# Shaping a minibinder for a DUF6440 family protein

How can a helical binder cover a patch of greasy side chains while also satisfying the polar groups around it? This site on a DUF6440 family protein from Bacillota poses that problem: its strands display leucine, valine and phenylalanine, while nearby loops offer acidic side chains and backbone groups able to form hydrogen bonds.

Target sequence: MFGKTNNPKKDKRFYIKSNENLGTLGKVIVLVDSETGVNYLQFANAGNSITPLLDENGKVIVDKV

Starting 86-residue minibinder: SISLSEVIDILAKLIRLFGPYIREDIVESIEKFVEAMRGGLSPSEKKRLVEEQLKKVKTIKDPVIRQAFEMALNQMYQALEEEEAS

Folding the sequences together gives this model.
Amino acid sequence: MFGKTNNPKKDKRFYIKSNENLGTLGKVIVLVDSETGVNYLQFANAGNSITPLLDENGKVIVDKV
Amino acid sequence: SISLSEVIDILAKLIRLFGPYIREDIVESIEKFVEAMRGGLSPSEKKRLVEEQLKKVKTIKDPVIRQAFEMALNQMYQALEEEEAS
């Protein structure tokens, strides 16, 4: 059932916006909180922590929700 | 260890993924650097370019993005050292 995309709170709280496999350097994943639009960045080779994704000015990336 | 061509591919992936979150002049510098690495420069000339590029990526604001580029560039330097020694 795909007709509920206008209500992201019912589908998933977090979704993968993008990811990339860097071979021996690890894996990079961008996650988005569907309620706030805040983007998070995980670089697996960096100890599995998740931090807010920052733009060129050091500001948190927030998608429209 | 990882080959020079593999690290070039990793840098291209990083540019595609993170380019929107990095200053345009830094993205352009990395793109020109990647093209230079594909060329016929000597390993010692390429190592000098890696050292210069490492200085530029230090200005990336996101610490995780900065680390990803630094790790890729350090791997490239190591690949070039191995090429020079053989």

All structures and binding effects described here come from computation, and none from experiment.

At the start, binder helices 1 and 4 cover target L22, L25, V28, L41 and F43, while binder Y21, K61 and D62 meet the target loop running from L53 to I61. Each trial modifies the best design so far and is compared with it. Substitutions are always in the binder, and target residues are labelled as such.

## Trial 1: L17→V, Y21→L, A79→V

Q: What happens with L17→V and Y21→L in helix 1, plus A79→V in helix 4?

A: Predicted affinity is lower, so the starting design stays. L17 originally rests on target V28, and Y21 on target L53 and I61, while A79 has no lasting contact. The variant cannot be placed reliably, leaving the cause unclear.

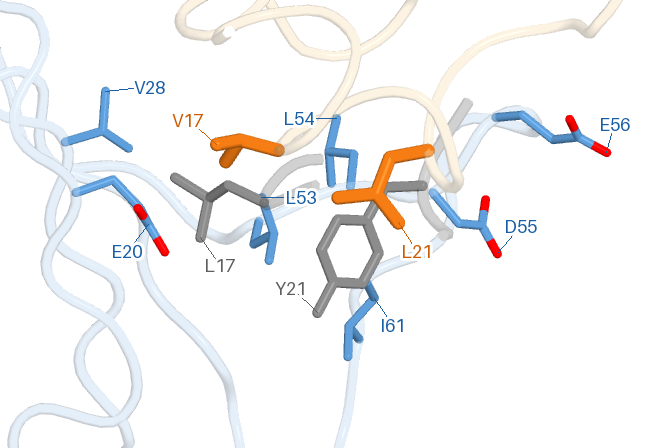
Y21→L and L17→V, with old side chains in gray, new ones in orange, and target residues including V28, L53 and I61 in blue. Only one of the repeated predictions is pictured each time, with dashes for its possible hydrogen bonds; some don't hold up in repeat predictions, and the text doesn't count them.

## Trial 2: L14→M, I22→F

Q: How do L14→M in helix 1 and I22→F in the following loop fare?

A: The variant is predicted to bind more weakly and is dropped. M14 reaches target L25 as well as L22, while F22, like isoleucine, only grazes target E56. Other contacts form, though M71 leaves target F43. The contacts alone do not explain the decline.

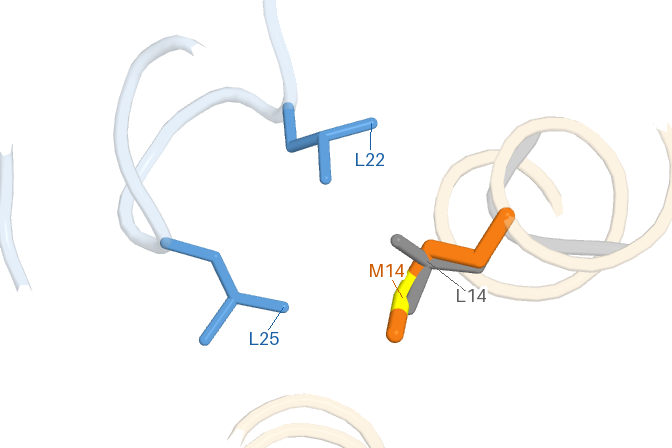
L14→M beside target L22 and L25.

## Trial 3: D62→E, M71→A

Q: What follows from lengthening a loop acid, D62→E, and trimming a helix 4 side chain, M71→A?

A: Predicted affinity is far lower, and neither is kept. D62 normally hydrogen-bonds to the backbone of target L54, and M71 covers target L25, F43 and N45. Disturbing either could matter, but the variant has no dependable bound model.

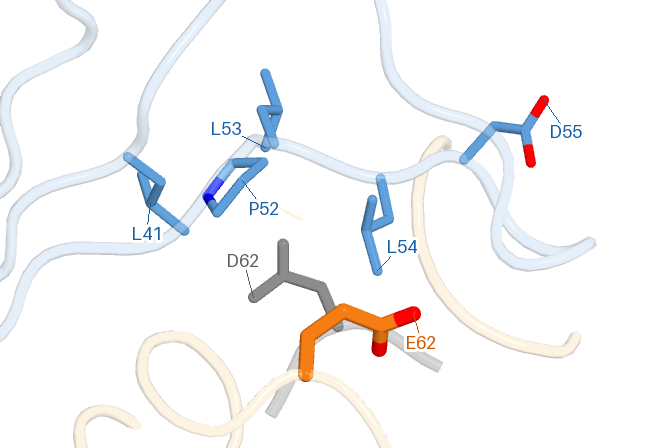
D62→E near target L41, L53 and L54.

## Trial 4: I2→P, F33→L

Q: What do I2→P near the amino terminus and F33→L in helix 2 do?

A: They are predicted to boost binding, and both are carried forward. P2 settles against target T24, which I2 only brushes, and Q75 gains a hydrogen bond to that threonine. Proline's rigid ring may steady this contact. Position 33 has no regular target partner before or after, though an indirect contribution is possible.

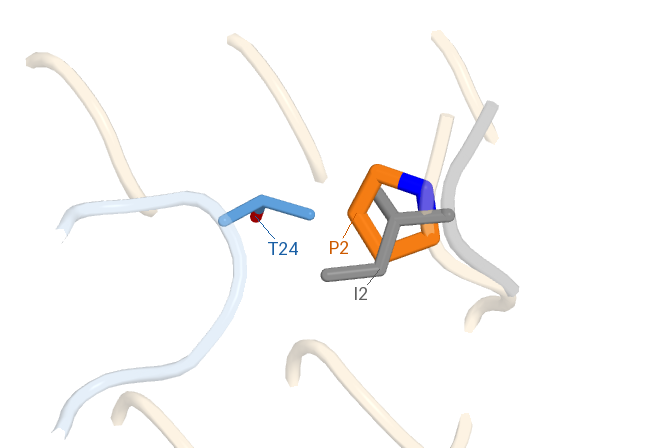
I2→P beside target T24.

## Trial 5: D62→S, A72→V, Q75→H

Q: How does the design respond to D62→S with A72→V and Q75→H in helix 4?

A: It is predicted to bind far more weakly, so the set is discarded. The substitutions replace the hydrogen-bonding partners of target L54 and T24 and add bulk beside target L25. With the new placement uncertain, no single cause stands out.

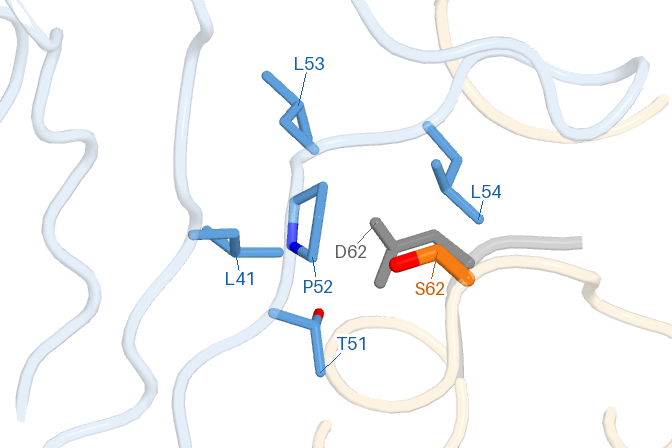
D62→S near target L41, T51, L53 and L54.

## Trial 6: V64→G

Q: What does removing a helix 4 side chain with V64→G do?

A: Predicted affinity is higher, making this the best design so far. Valine presses on target L41 and F43, whereas glycine hardly reaches them. Meanwhile Q67 meets target F43 and K13 meets target E20, although M71 leaves target N45. Glycine usually destabilizes helices, but here the freed space may let neighbours seat better.

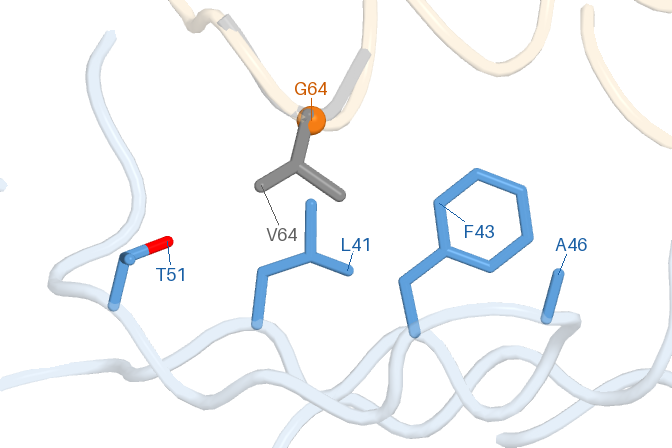
V64→G with target L41, F43, A46 and T51.

## Trial 7: R16→Q, Y21→E, A72→P

Q: What about R16→Q and Y21→E in helix 1, combined with A72→P?

A: Together they are predicted to diminish binding greatly and are rejected. R16 forms a salt bridge with target E20 that neutral glutamine cannot make. Glutamate could bring charge against target L53 and I61, and proline could distort helix 4. These remain inferences, since no trustworthy arrangement emerges.

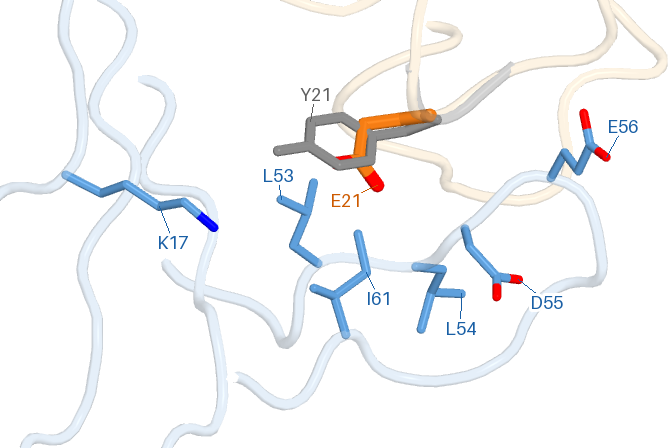
Y21→E, overlaid on the earlier design's pose, near target L53, E56 and I61.

## Trial 8: I10→S, D62→S, A68→I

Q: What results from I10→S in helix 1, D62→S in the loop and A68→I in helix 4?

A: Predicted affinity is about the same, and the set is not adopted. S10 keeps target L25 but loses target L22, while I68, like alanine, contacts target F43. S62 touches target L54 without the hydrogen bond, and the R16 salt bridge disappears. Those bonds seem dispensable here, perhaps offset by A72 settling on target L25.

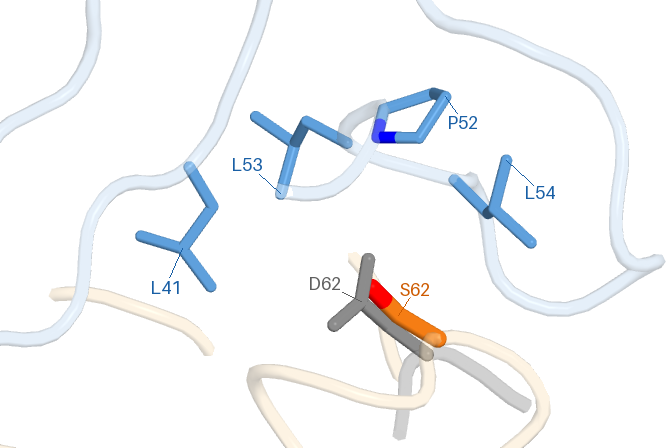
D62→S with target L41, P52, L53 and L54.

## Trial 9: P2→N, Y21→G, Q75→D

Q: Where do P2→N, Y21→G and Q75→D take the design?

A: Predicted affinity is much lower, so none survives. N2 gains a hydrogen bond to target T24 as position 75 loses its own. G21 retains the backbone hydrogen bond with target E56 but has no side chain to cover target L53 and I61. That lost nonpolar cover is a plausible contributor.

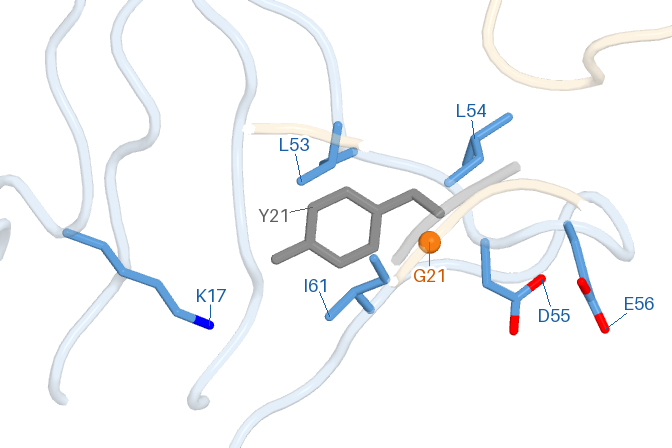
Y21→G near target L53, E56 and I61.

## Trial 10: K13→T, F18→I, A68→Y

Q: What is the effect of K13→T and F18→I in helix 1, together with A68→Y?

A: This variant is predicted to bind far more weakly and is set aside. Threonine may not reach lysine's partners, target E20, N21 and L22. Isoleucine replaces a ring lying on target V28 and L41, and tyrosine may crowd target F43. The modelled complex is too uncertain to separate these possibilities.

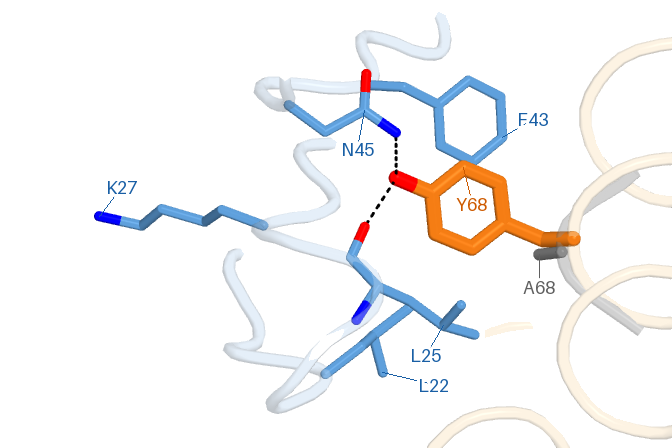
A68→Y near target L25, F43 and N45.

## Trial 11: K13→N, I22→H, A72→V

Q: How do K13→N, I22→H and A72→V act together?

A: They are predicted to diminish binding sharply and are not retained. The shorter N13 loses lysine's packing and its hydrogen bond to the backbone of target N21. Positions 22 and 72 still only skim the target. Q75 also loses its bond to target T24, and a new backbone bond from R23 to target E56 apparently cannot compensate.

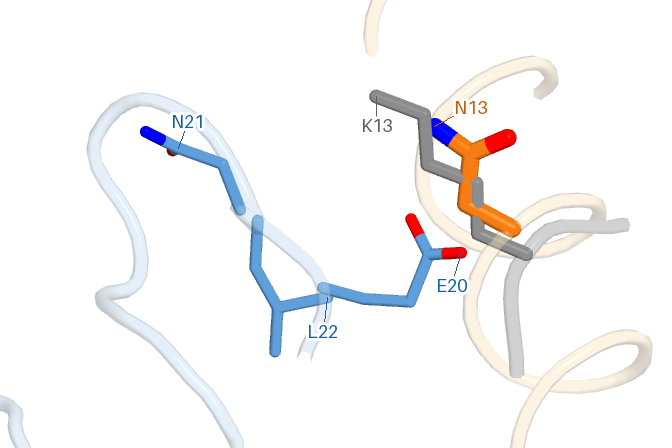
K13→N beside target E20, N21 and L22.

## Trial 12: A36→M, Q78→R

Q: What comes of A36→M in helix 2 and Q78→R in helix 4?

A: Predicted affinity is essentially unchanged, and the best design so far stands. Neither position consistently touches the target with either side chain, which probably explains why added bulk and charge matter little.

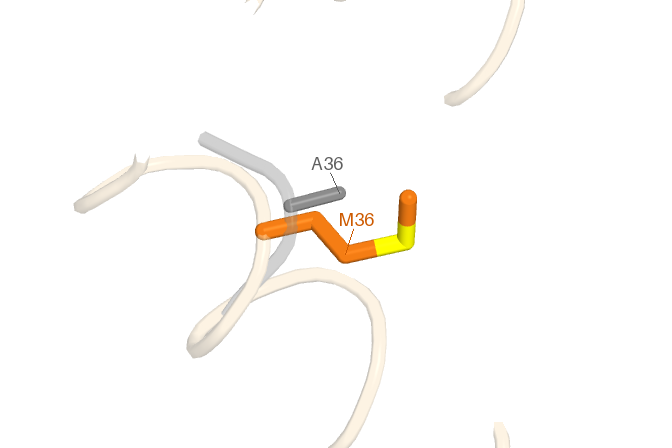
A36→M, with no target residue close enough to draw.

## Trial 13: R16→A, K61→R, A68→Q

Q: What if the loop substitution K61→R accompanies R16→A and A68→Q?

A: The design is predicted to bind more weakly, and the substitutions are dropped. R61 adds a hydrogen bond to the backbone of target N57, and Q68 reaches target L25. However, A16 gives up the salt bridge to target E20, while Q67 and M71 leave target F43. The losses seem to outweigh the gains.

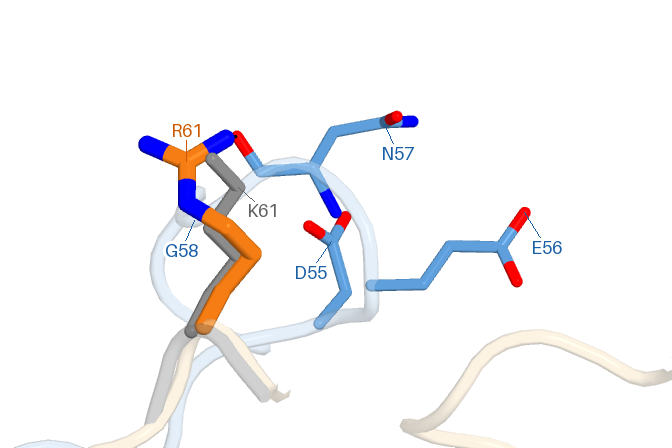
K61→R with target D55, E56, N57 and G58.

## Trial 14: D62→T

Q: What does D62→T do on its own?

A: Predicted affinity is far lower, so aspartate stays. Threonine preserves the hydrogen bond to the backbone of target L54, but its packing shifts to target L41 and L53. I65 loses target L53, I10 loses target L22, and the R16 salt bridge breaks. Threonine branches close to the backbone, which may nudge the binder out of position in a way the smaller serine of trial 8 need not.

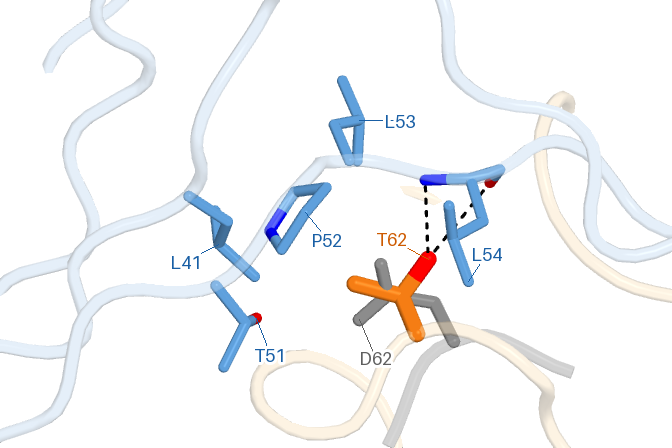
D62→T near target L41, L53 and L54.

## Trial 15: K13→N

Q: How does K13→N behave alone?

A: It is predicted to diminish binding, and lysine remains. Asparagine only grazes target E20, N21 and L22, losing the bond to the target backbone, while Q67 and M71 slip off target F43. Lysine's reach appears useful. The larger drop in trial 11 suggests that the other substitutions there add harm.

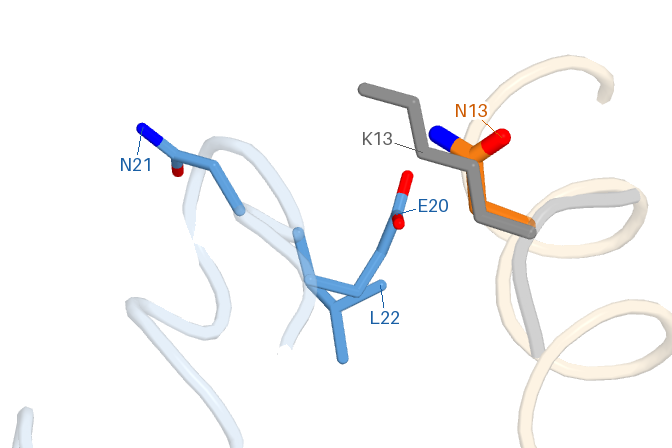
K13→N with target E20, N21 and L22.

## Trial 16: I10→S, L14→A, Y21→L

Q: What happens when helix 1 takes the smaller side chains of I10→S, L14→A and Y21→L?

A: The variant is predicted to bind more tightly and becomes the best design so far. S10 hydrogen-bonds to the backbone of target L22 and T24 and to that threonine's side chain. A14 withdraws from target L22, perhaps making room for these bonds, which S10 lacks in trial 8. L21 preserves tyrosine's contacts and adds target D55.

Elsewhere, A72 meets target L25 and Q75 bonds to the backbone of target T24, while K13 and R16 lose their polar links. Credit belongs to the combination, since I10→S and Y21→L both appear earlier in sets that bring no gain.

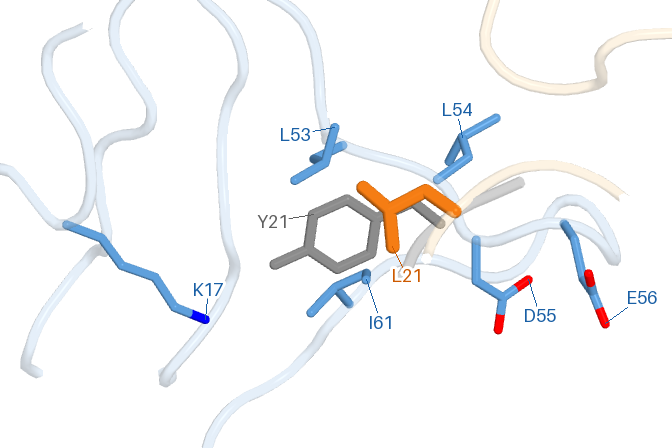
Y21→L near target L53, D55, E56 and I61.

## Trial 17: F18→V

Q: What does exchanging a ring for a short branch, F18→V, do?

A: Predicted affinity is lower, so phenylalanine is kept. In the best design so far, F18 spans target L22, V28, L41 and F43. Valine holds none of them, apparently being too short, and a new contact between L17 and target L22 does not make up the difference.

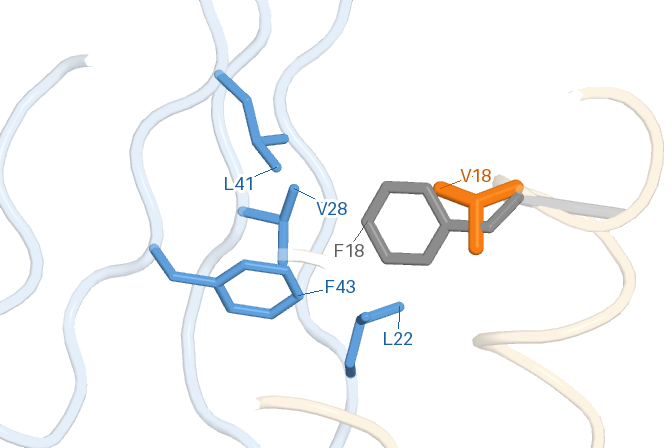
F18→V with target L22, V28, L41 and F43.

## Trial 18: K13→A, F18→V

Q: What happens when K13→A is paired with F18→V?

A: The pair is predicted to diminish binding greatly and is rejected. V18 again lacks a lasting contact, A13 scarcely reaches lysine's partner, target L22, and S10 loses target L25. Comparison with trial 17 suggests that lysine's long aliphatic stem matters even without its hydrogen bond.

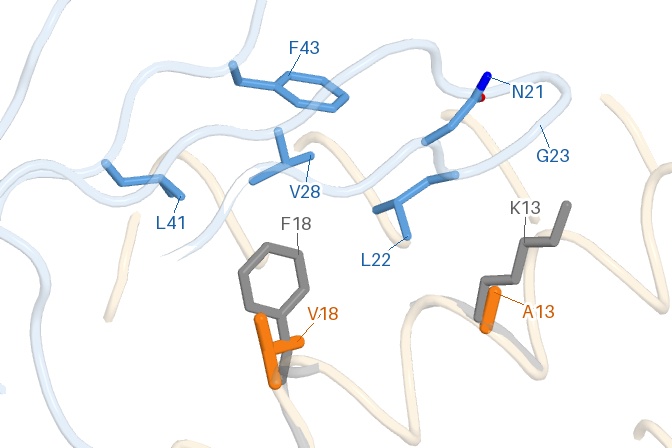
F18→V and K13→A near target L22, V28, L41 and F43.

## The resulting design and what the target wants

The overall best design comes from trial 16 and carries I2→P, I10→S, L14→A, Y21→L, F33→L and V64→G. Its predicted affinity is far higher than that of the start, and its interface is modelled with confidence.

Final sequence: SPSLSEVIDSLAKAIRLFGPLIREDIVESIEKLVEAMRGGLSPSEKKRLVEEQLKKVKTIKDPGIRQAFEMALNQMYQALEEEEAS

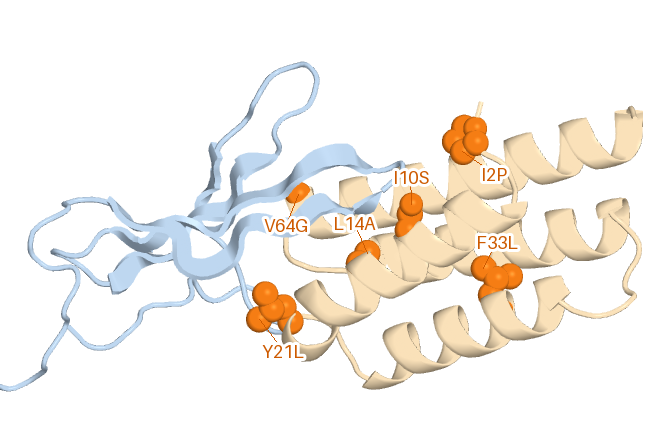
The final complex, with the target in pale blue, the binder in pale orange and side chains that differ from the start as orange spheres.

The predictions favor a large hydrophobic side chain, here phenylalanine, at binder position 18 over the target's strands, and a long one such as lysine at 13 against target L22. Helix 4 completes the cover, with I65 on target L53, A68 on target F43, and M71 and A72 on target L25. Glycine is preferred to valine at 64.

Around target T24, the favored arrangement combines packing from P2 with hydrogen bonds from S10 and Q75, alongside a small residue at 14. Along the target loop from L53 to I61, it uses leucine or tyrosine at binder position 21, packing from K61, and aspartate at 62, where serine is tolerated in one combination.

The predictions argue against shortening positions 13 and 18 or placing threonine at 62. Less certainly, because they appear only in combinations, glycine or glutamate at 21, proline or valine at 72, and replacements for Q75 are also best avoided.